# Fitting a nanobody to a fungal tautomerase-like protein

The starting design is a 113-residue nanobody modelled against a helical face of its target, a tautomerase cis-CaaD-like domain-containing protein from leotiomyceta. All structures and mutation effects here come from computational prediction, not measurement.

Target sequence: MPLYDVEHVTPLDSGQQSALANAFTDLHATRFKTPRCFLNVRYTEVSRQVVFRGGKRATYIRVILRTRAGEQRSEELYDEHCRDIVRIWEEIVGKEGEMGLRMVWVLGALTTAVECVALPDPG

Starting nanobody: QVQLQESGGGLVQPGGSLRLSCAASGTFLERFIVGWYRQAPGKERELVASIFREGGTKYAESVEGRFTISRDNVKNTLYLQMNSLKPEDTAMYYCRDIVFNSWGQGTQVTVSS

Structure prediction before any mutation:
């Protein structure tokens, strides 16, 4: 179920893609006790995307982890996970010029939906 | 917990060879990116060689053609074959699991005439 969405402007070769996908999968499966088969990694080449950072035109590479934020997982644990993702990226891809990973986000899917229509028998 | 133990270091003359070993316990090395690093006195640790889960390898420019990294998945052991050793190869050599940032205690390699 977790998805690692890798957005990059610089081409990644197939060897780099495989190495990153397996490393992210191994890190996640071990840290969060998730079966490997639930882990997905997707690469999106975004060179035509218009991006601004601090009001200035920018290019960058980011990893977005889409997962559930469990009540038993602290922000510190996710911060450590993000730092490990950066370290893995640097070992496999590097940090030359603008090739470095600029951001890692963890987005939890928290869904609560409430019908906003008055009900006949309020609890 | 991942535990890594290096061995095979020692004193060798220039032009000689050594084979370093790194035995792993608590995990399987085939699942991770693993490598050898070295640290000479007064210097930062530097990458020597890495082997990826799929078997691809990466070498520091200073050792390419002389050193060979390999992994024996049955023995759960990482190797570094070092040939044509030079005095500048003198350092403490460490194995490392990059995914969890685990390090061994190191083995000393000294190349001296």

Numbering is sequential along each chain, not by an antibody scheme. The nanobody's CDR1 loop rests on target D26 and I92, while CDR2 reaches S18, A19, N22 and D26. CDR3 lies across target A23, L27, T30, R87 and E91, and framework Y37 hydrogen-bonds to that same E91. This design is the first running best.

## 1. V99I

Problem: Binder V99 packs against target A23 and L27 and makes a backbone hydrogen bond to R87. Estimate whether V99I improves, impairs or maintains binding.

Solution: It likely maintains binding, and V99 stays. The larger isoleucine also reaches target I88, but binder F52 loses target A19 and binder E54 loses its hydrogen bond to target S18. The gain and losses may cancel.

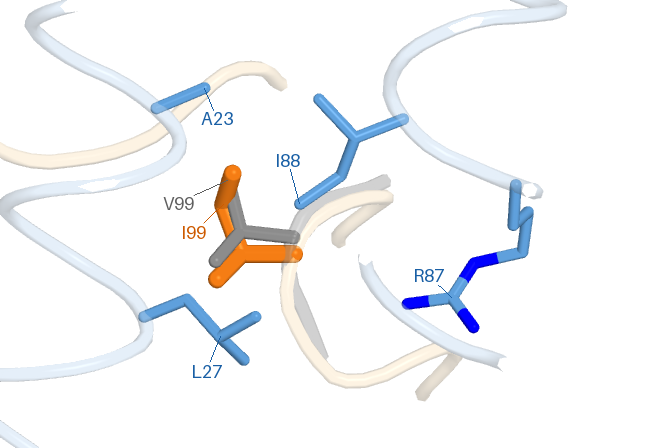
V99I is shown with the old side chain in gray, the new one in orange, and target A23, L27, R87 and I88 in blue. Dashes in these pictures mark polar contacts in a single prediction; the discussion ignores those that don't recur across predictions.

## 2. R31K/E54L

Problem: Binder R31 grazes target D26, and binder E54 hydrogen-bonds to target S18 and N22. Would R31K/E54L bind less well than the running best?

Solution: Yes, it is predicted to bind less well and is dropped. Its position on the target is uncertain. Leucine cannot make glutamate's side-chain hydrogen bonds, a plausible cost, though R31K may contribute.

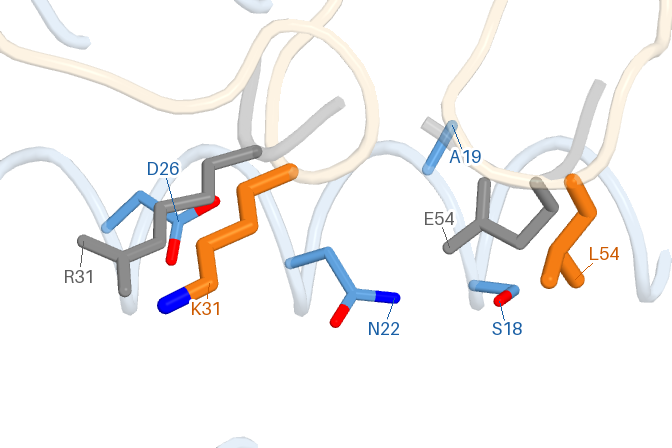
E54L and R31K are shown with target S18, A19, N22 and D26.

## 3. R53G/R96D/F100G

Problem: Binder R53 and R96 form salt bridges with target D26 and E91, respectively, and binder F100 rests on target L27 and T30. Would ordering R53G/R96D/F100G give me a better binder?

Solution: No, expect a worse one, with no reliable placement. The glycines remove contacting side chains, and aspartate would put a negative charge near target E91. Any of these could hurt, and none is kept.

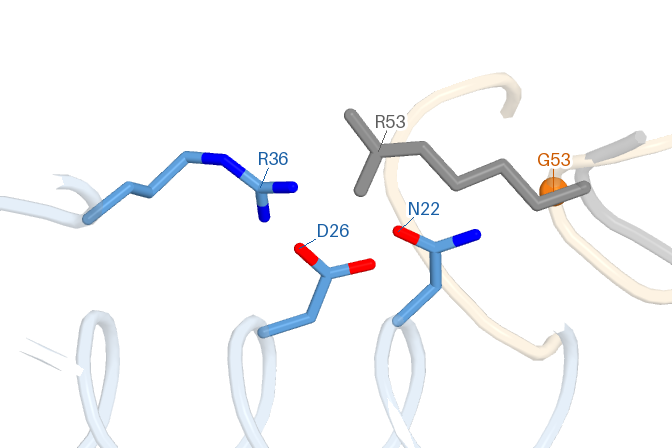
R53G is shown with target N22, D26 and R36.

## 4. I33P/R53K/I98L

Problem: Binder I33 touches target I92, and binder R53 meets target N22 and D26. Binder I98 lies against target E91, with a backbone hydrogen bond to R87. What happens if we go with I33P/R53K/I98L?

Solution: Predicted binding gets weaker, so the starting design stands. No clear binding mode emerges. Proline may distort CDR1, while lysine and leucine preserve charge and hydrophobicity but alter shape. Their effects cannot be separated.

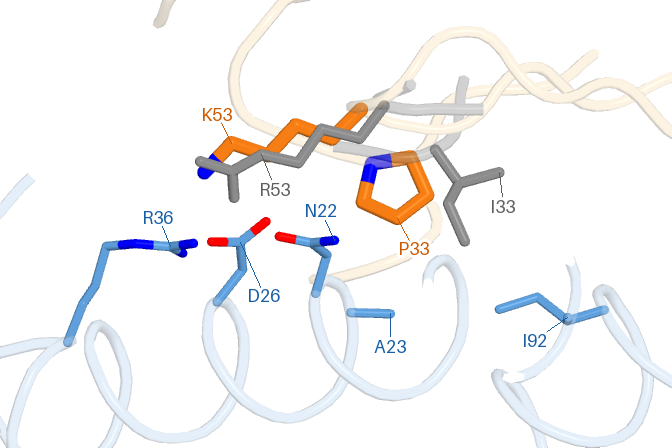
R53K and I33P are shown with target N22, A23, D26, R36 and I92.

## 5. F32V/I33F/I98V

Problem: Binder F32, I33 and I98 pack against target D26, I92 and E91, respectively. Estimate whether F32V/I33F/I98V improves, impairs or maintains binding.

Solution: It likely improves binding and becomes the running best. V32 has no consistent contact, F33 still meets target I92, and V98 preserves the isoleucine's contacts. Elsewhere, binder Y37 gains packing against target E91, binder K58 hydrogen-bonds to that residue's backbone, and binder R53 now also packs against target D26. Redistributing bulk may seat the nanobody better, but the credit belongs to the set.

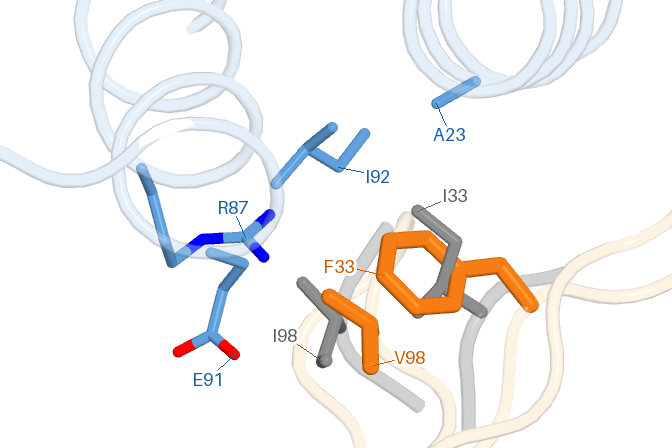
I98V and I33F are shown with target A23, R87, E91 and I92.

## 6. V99M/F100M

Problem: Binder V99 now sits against target A23, D26 and L27, and binder F100 against target L27 and T30. Would V99M/F100M bind less well than the running best?

Solution: Yes, far less well in the prediction, and it is discarded. The modelled complex is too uncertain to give contacts. Methionines are hydrophobic, but their long, flexible chains may fit this patch poorly.

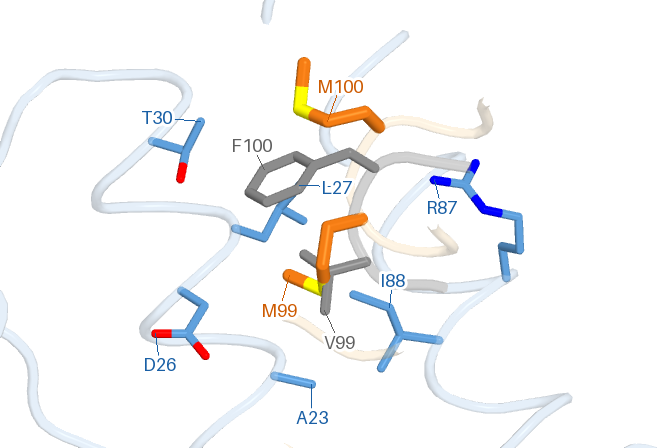
V99M and F100M are shown with target A23, D26, L27, T30, R87 and I88.

## 7. R31L/V99I

Problem: Binder R31 only brushes target D26, while binder V99 contacts target A23, D26, L27 and R87. Would ordering R31L/V99I give me a better binder than I have now?

Solution: Yes, a better binder is predicted, and both mutations carry forward. L31 makes no steady contact, and I99 keeps valine's partners. Binder V32 and F33 gain packing against target D26 and A23, respectively, suggesting that CDR1 settles more closely. V99I alone is neutral in the starting design, but the background differs here, so R31L cannot take sole credit.

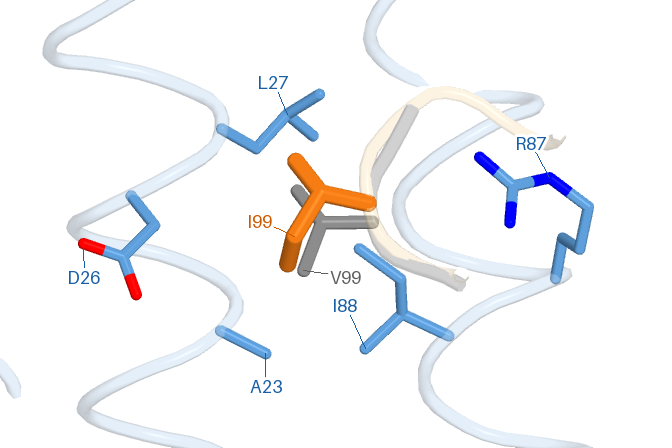
V99I is shown with target A23, D26, L27, R87 and I88.

## 8. S50F

Problem: Binder S50 has no consistent contact with the target. What happens to binding with S50F?

Solution: It is predicted to weaken, so serine stays. The new ring packs against target E91, and the contacts do not explain the decline. An added contact need not be a useful one.

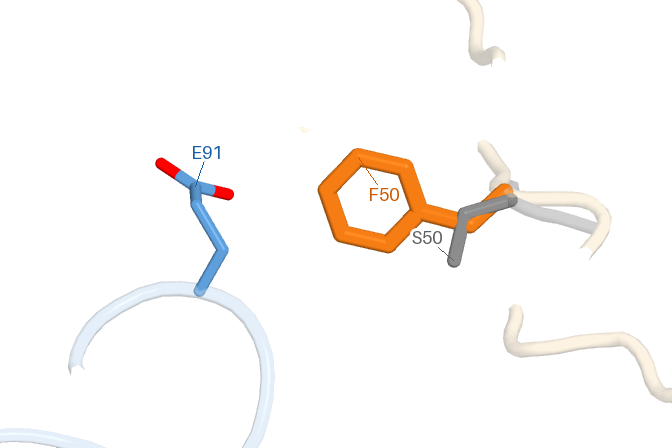
S50F is shown with target E91.

## 9. F52V

Problem: Binder F52 lies against target A19. Estimate whether F52V improves, impairs or maintains binding.

Solution: It likely maintains binding, and F52 is retained. Valine only skims target A19, while binder E54 gains packing against target S18. The aromatic ring appears dispensable here.

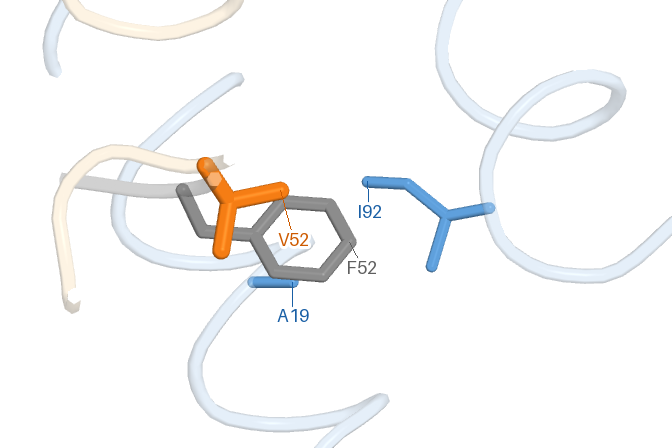
F52V is shown with target A19 and I92.

## 10. F52D/F100Y

Problem: Binder F52 covers target A19, and binder F100 meets target L27 and T30. Would F52D/F100Y bind less well than the running best?

Solution: Yes, predicted binding is far weaker, and neither mutation is kept. The mutant cannot be placed reliably. Both mutations bring polar groups toward largely nonpolar surfaces, where shedding water may be costly.

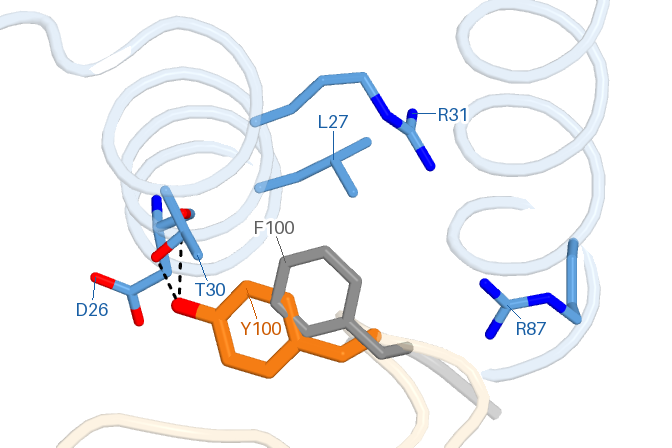
F100Y is shown with target D26, L27, T30, R31 and R87.

## 11. F100L

Problem: Binder F100 still rests on target L27 and T30. Would ordering F100L give me a better binder?

Solution: Yes, it is expected to bind better and becomes the running best. Leucine makes only glancing contact with target T30, and binder V98 loses its packing against target E91. However, binder E54 now packs against target S18, and binder K58 adds a hydrogen bond to the backbone of target I92. A compact hydrophobic side chain at 100 may let CDR2 fit more closely.

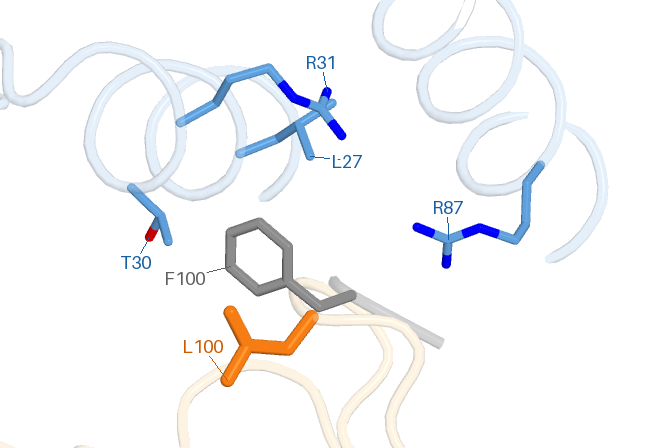
F100L is shown with target L27, T30, R31 and R87.

## 12. F33R/K58R/R96E

Problem: Binder F33 packs against target A23, E91 and I92. Binder K58 bonds to the backbone of the latter pair, and binder R96 forms a salt bridge with target E91. What happens if we choose F33R/K58R/R96E?

Solution: Computed binding falls sharply, and the running best stands. No dependable arrangement emerges. R33 would bring charge to a largely hydrophobic patch, and E96 could repel target E91. K58R may also matter.

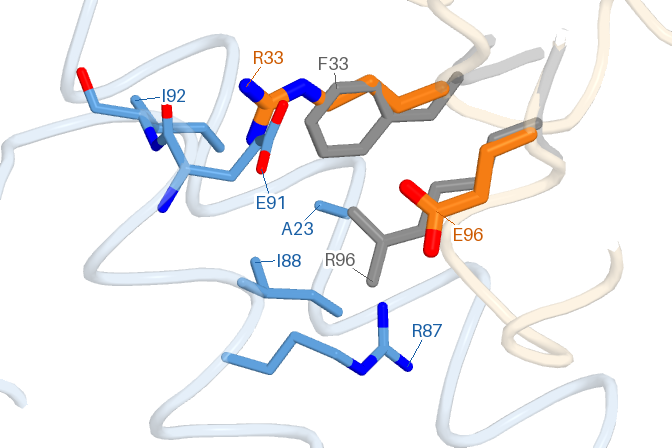
F33R and R96E, laid onto the earlier design's pose, are shown with target A23, R87, I88, E91 and I92.

## 13. F52L/R53H

Problem: Binder F52 touches target A19, while binder R53 packs against target N22 and R36 and forms a salt bridge with D26. Estimate whether F52L/R53H improves, impairs or maintains binding.

Solution: It likely impairs binding severely and is set aside. Its contacts are unresolved. Because position 52 tolerates valine, loss of the arginine is the stronger suspect, although this pair does not isolate it.

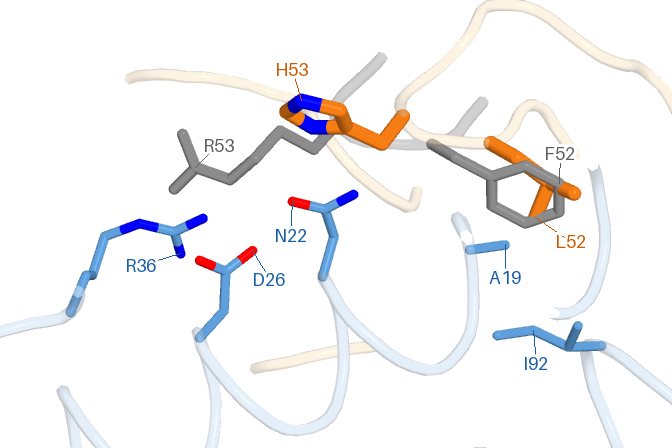
R53H and F52L are shown with target A19, N22, D26, R36 and I92.

## 14. F33N/V98E

Problem: Binder F33 spans target A23, E91 and I92, and binder V98 makes a backbone hydrogen bond to target R87. Would F33N/V98E bind less well than the running best?

Solution: Yes, it is predicted to bind far less well and is dropped. Its placement is unclear. Asparagine lacks the ring's broad nonpolar surface, and glutamate may be repelled by target E91, so either could be responsible.

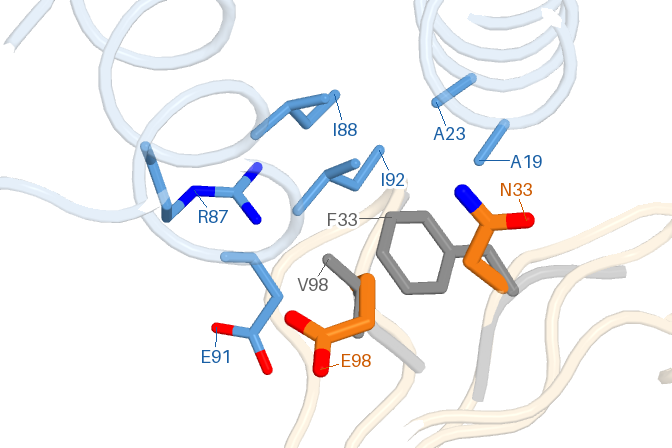
F33N and V98E, laid onto the earlier design's pose, are shown with target A19, A23, R87, I88, E91 and I92.

## 15. R53H

Problem: Binder R53 pairs with target D26 and touches N22, but also lies against the target's positively charged R36. Would ordering R53H alone give me a better binder?

Solution: No, a far worse one is predicted, so arginine stays. Histidine still touches target N22 and hydrogen-bonds to D26, but the salt bridge and the packing against R36 disappear. Binder F33 also loses target E91. Arginine's reach and charge appear to outweigh any repulsion from target R36.

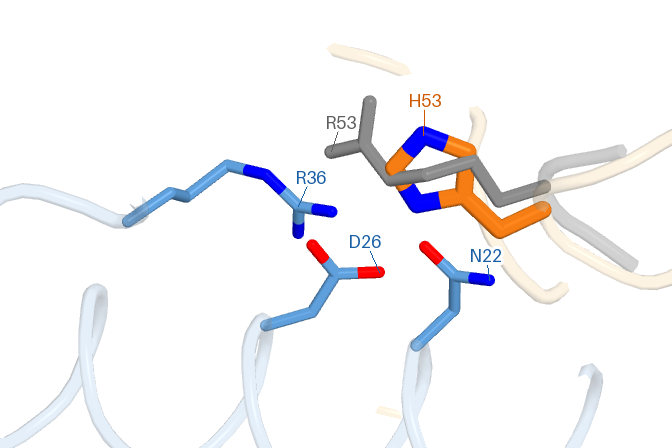
R53H is shown with target N22, D26 and R36.

## 16. S50F/E54D

Problem: Binder S50 lacks a steady partner, while binder E54 packs against and hydrogen-bonds to target S18. What happens if we go with S50F/E54D?

Solution: Predicted binding is roughly unchanged, and the running best stays. D54 keeps the hydrogen bond and F50 meets target E91. Binder F33 and Y37 lose their packing against E91, and binder K58 loses its bond to target I92. The contacts do not explain why S50F is tolerated this time, though E54D or the intervening F100L may compensate.

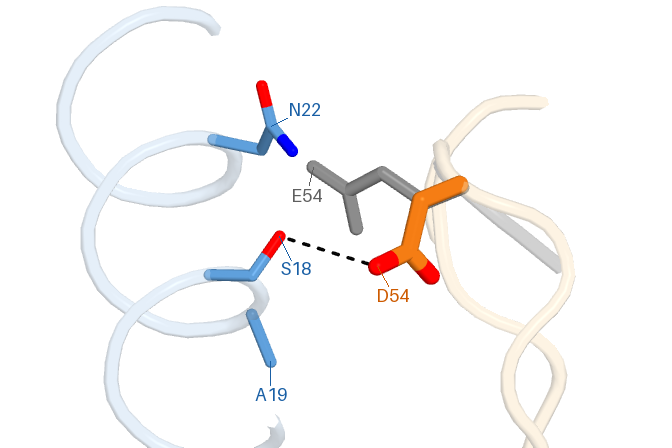
E54D is shown with target S18, A19 and N22.

## 17. F33I/E54G

Problem: Binder F33 contacts target A23, E91 and I92, and binder E54 engages target S18. Estimate whether F33I/E54G improves, impairs or maintains binding.

Solution: It likely impairs binding greatly and is not kept. No trustworthy complex emerges. Returning to isoleucine may reduce packing, while glycine removes the side chain that bonds to target S18. Their shares of the loss are unknown.

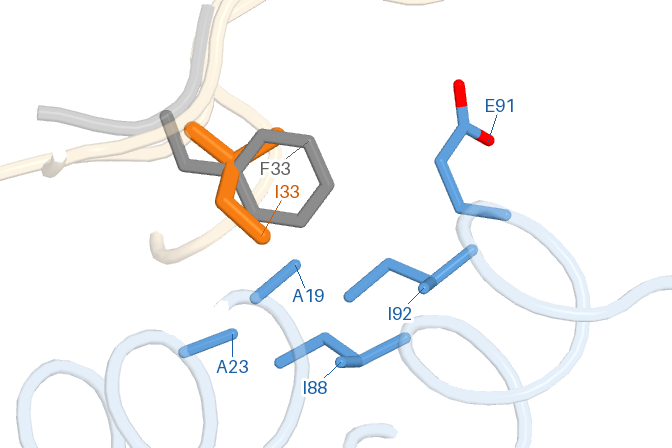
F33I, laid onto the earlier design's pose, is shown with target A19, A23, I88, E91 and I92.

## The overall best design

Mutant 11 is the overall best, carrying R31L/F32V/I33F/I98V/V99I/F100L. It is predicted to bind far better than the starting design, with moderate confidence in the modelled interface.

Final nanobody: QVQLQESGGGLVQPGGSLRLSCAASGTFLELVFVGWYRQAPGKERELVASIFREGGTKYAESVEGRFTISRDNVKNTLYLQMNSLKPEDTAMYYCRDVILNSWGQGTQVTVSS

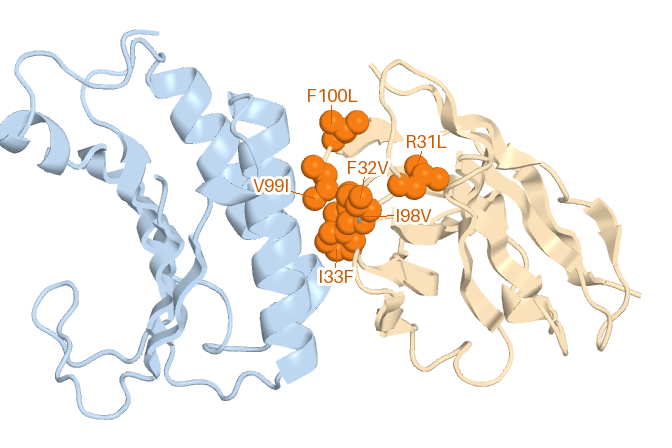
The final complex is shown with the target in pale blue, the binder in pale orange, and side chains that differ from the start as orange spheres.

## What this target wants from a binder

The predictions favor positive partners for the target's acidic residues. The clearest case is binder R53 opposite target D26. Around target E91, the best design uses binder R96 for a salt bridge, Y37 for packing and hydrogen bonding, and K58 for bonds to the target backbone, although none of these is tested alone.

They also favor carefully sized hydrophobic side chains. Binder F33 spans target A23, E91 and I92, binder V32 meets target D26, and binder I99 covers target A23 and D26. Binder V98 makes a backbone hydrogen bond to target R87, and leucine is preferred to phenylalanine at 100. Binder position 52 accepts phenylalanine or valine, while either acidic residue at 54 can hydrogen-bond to target S18.

The predictions argue most directly against histidine at binder position 53, and show no benefit from phenylalanine at 50. On the weaker evidence of combined mutations, they also disfavor proline or polar residues at 33, acids at 52, 96 or 98, loss of hydrogen bonding at 54, paired methionines at 99 and 100, and tyrosine or glycine at 100.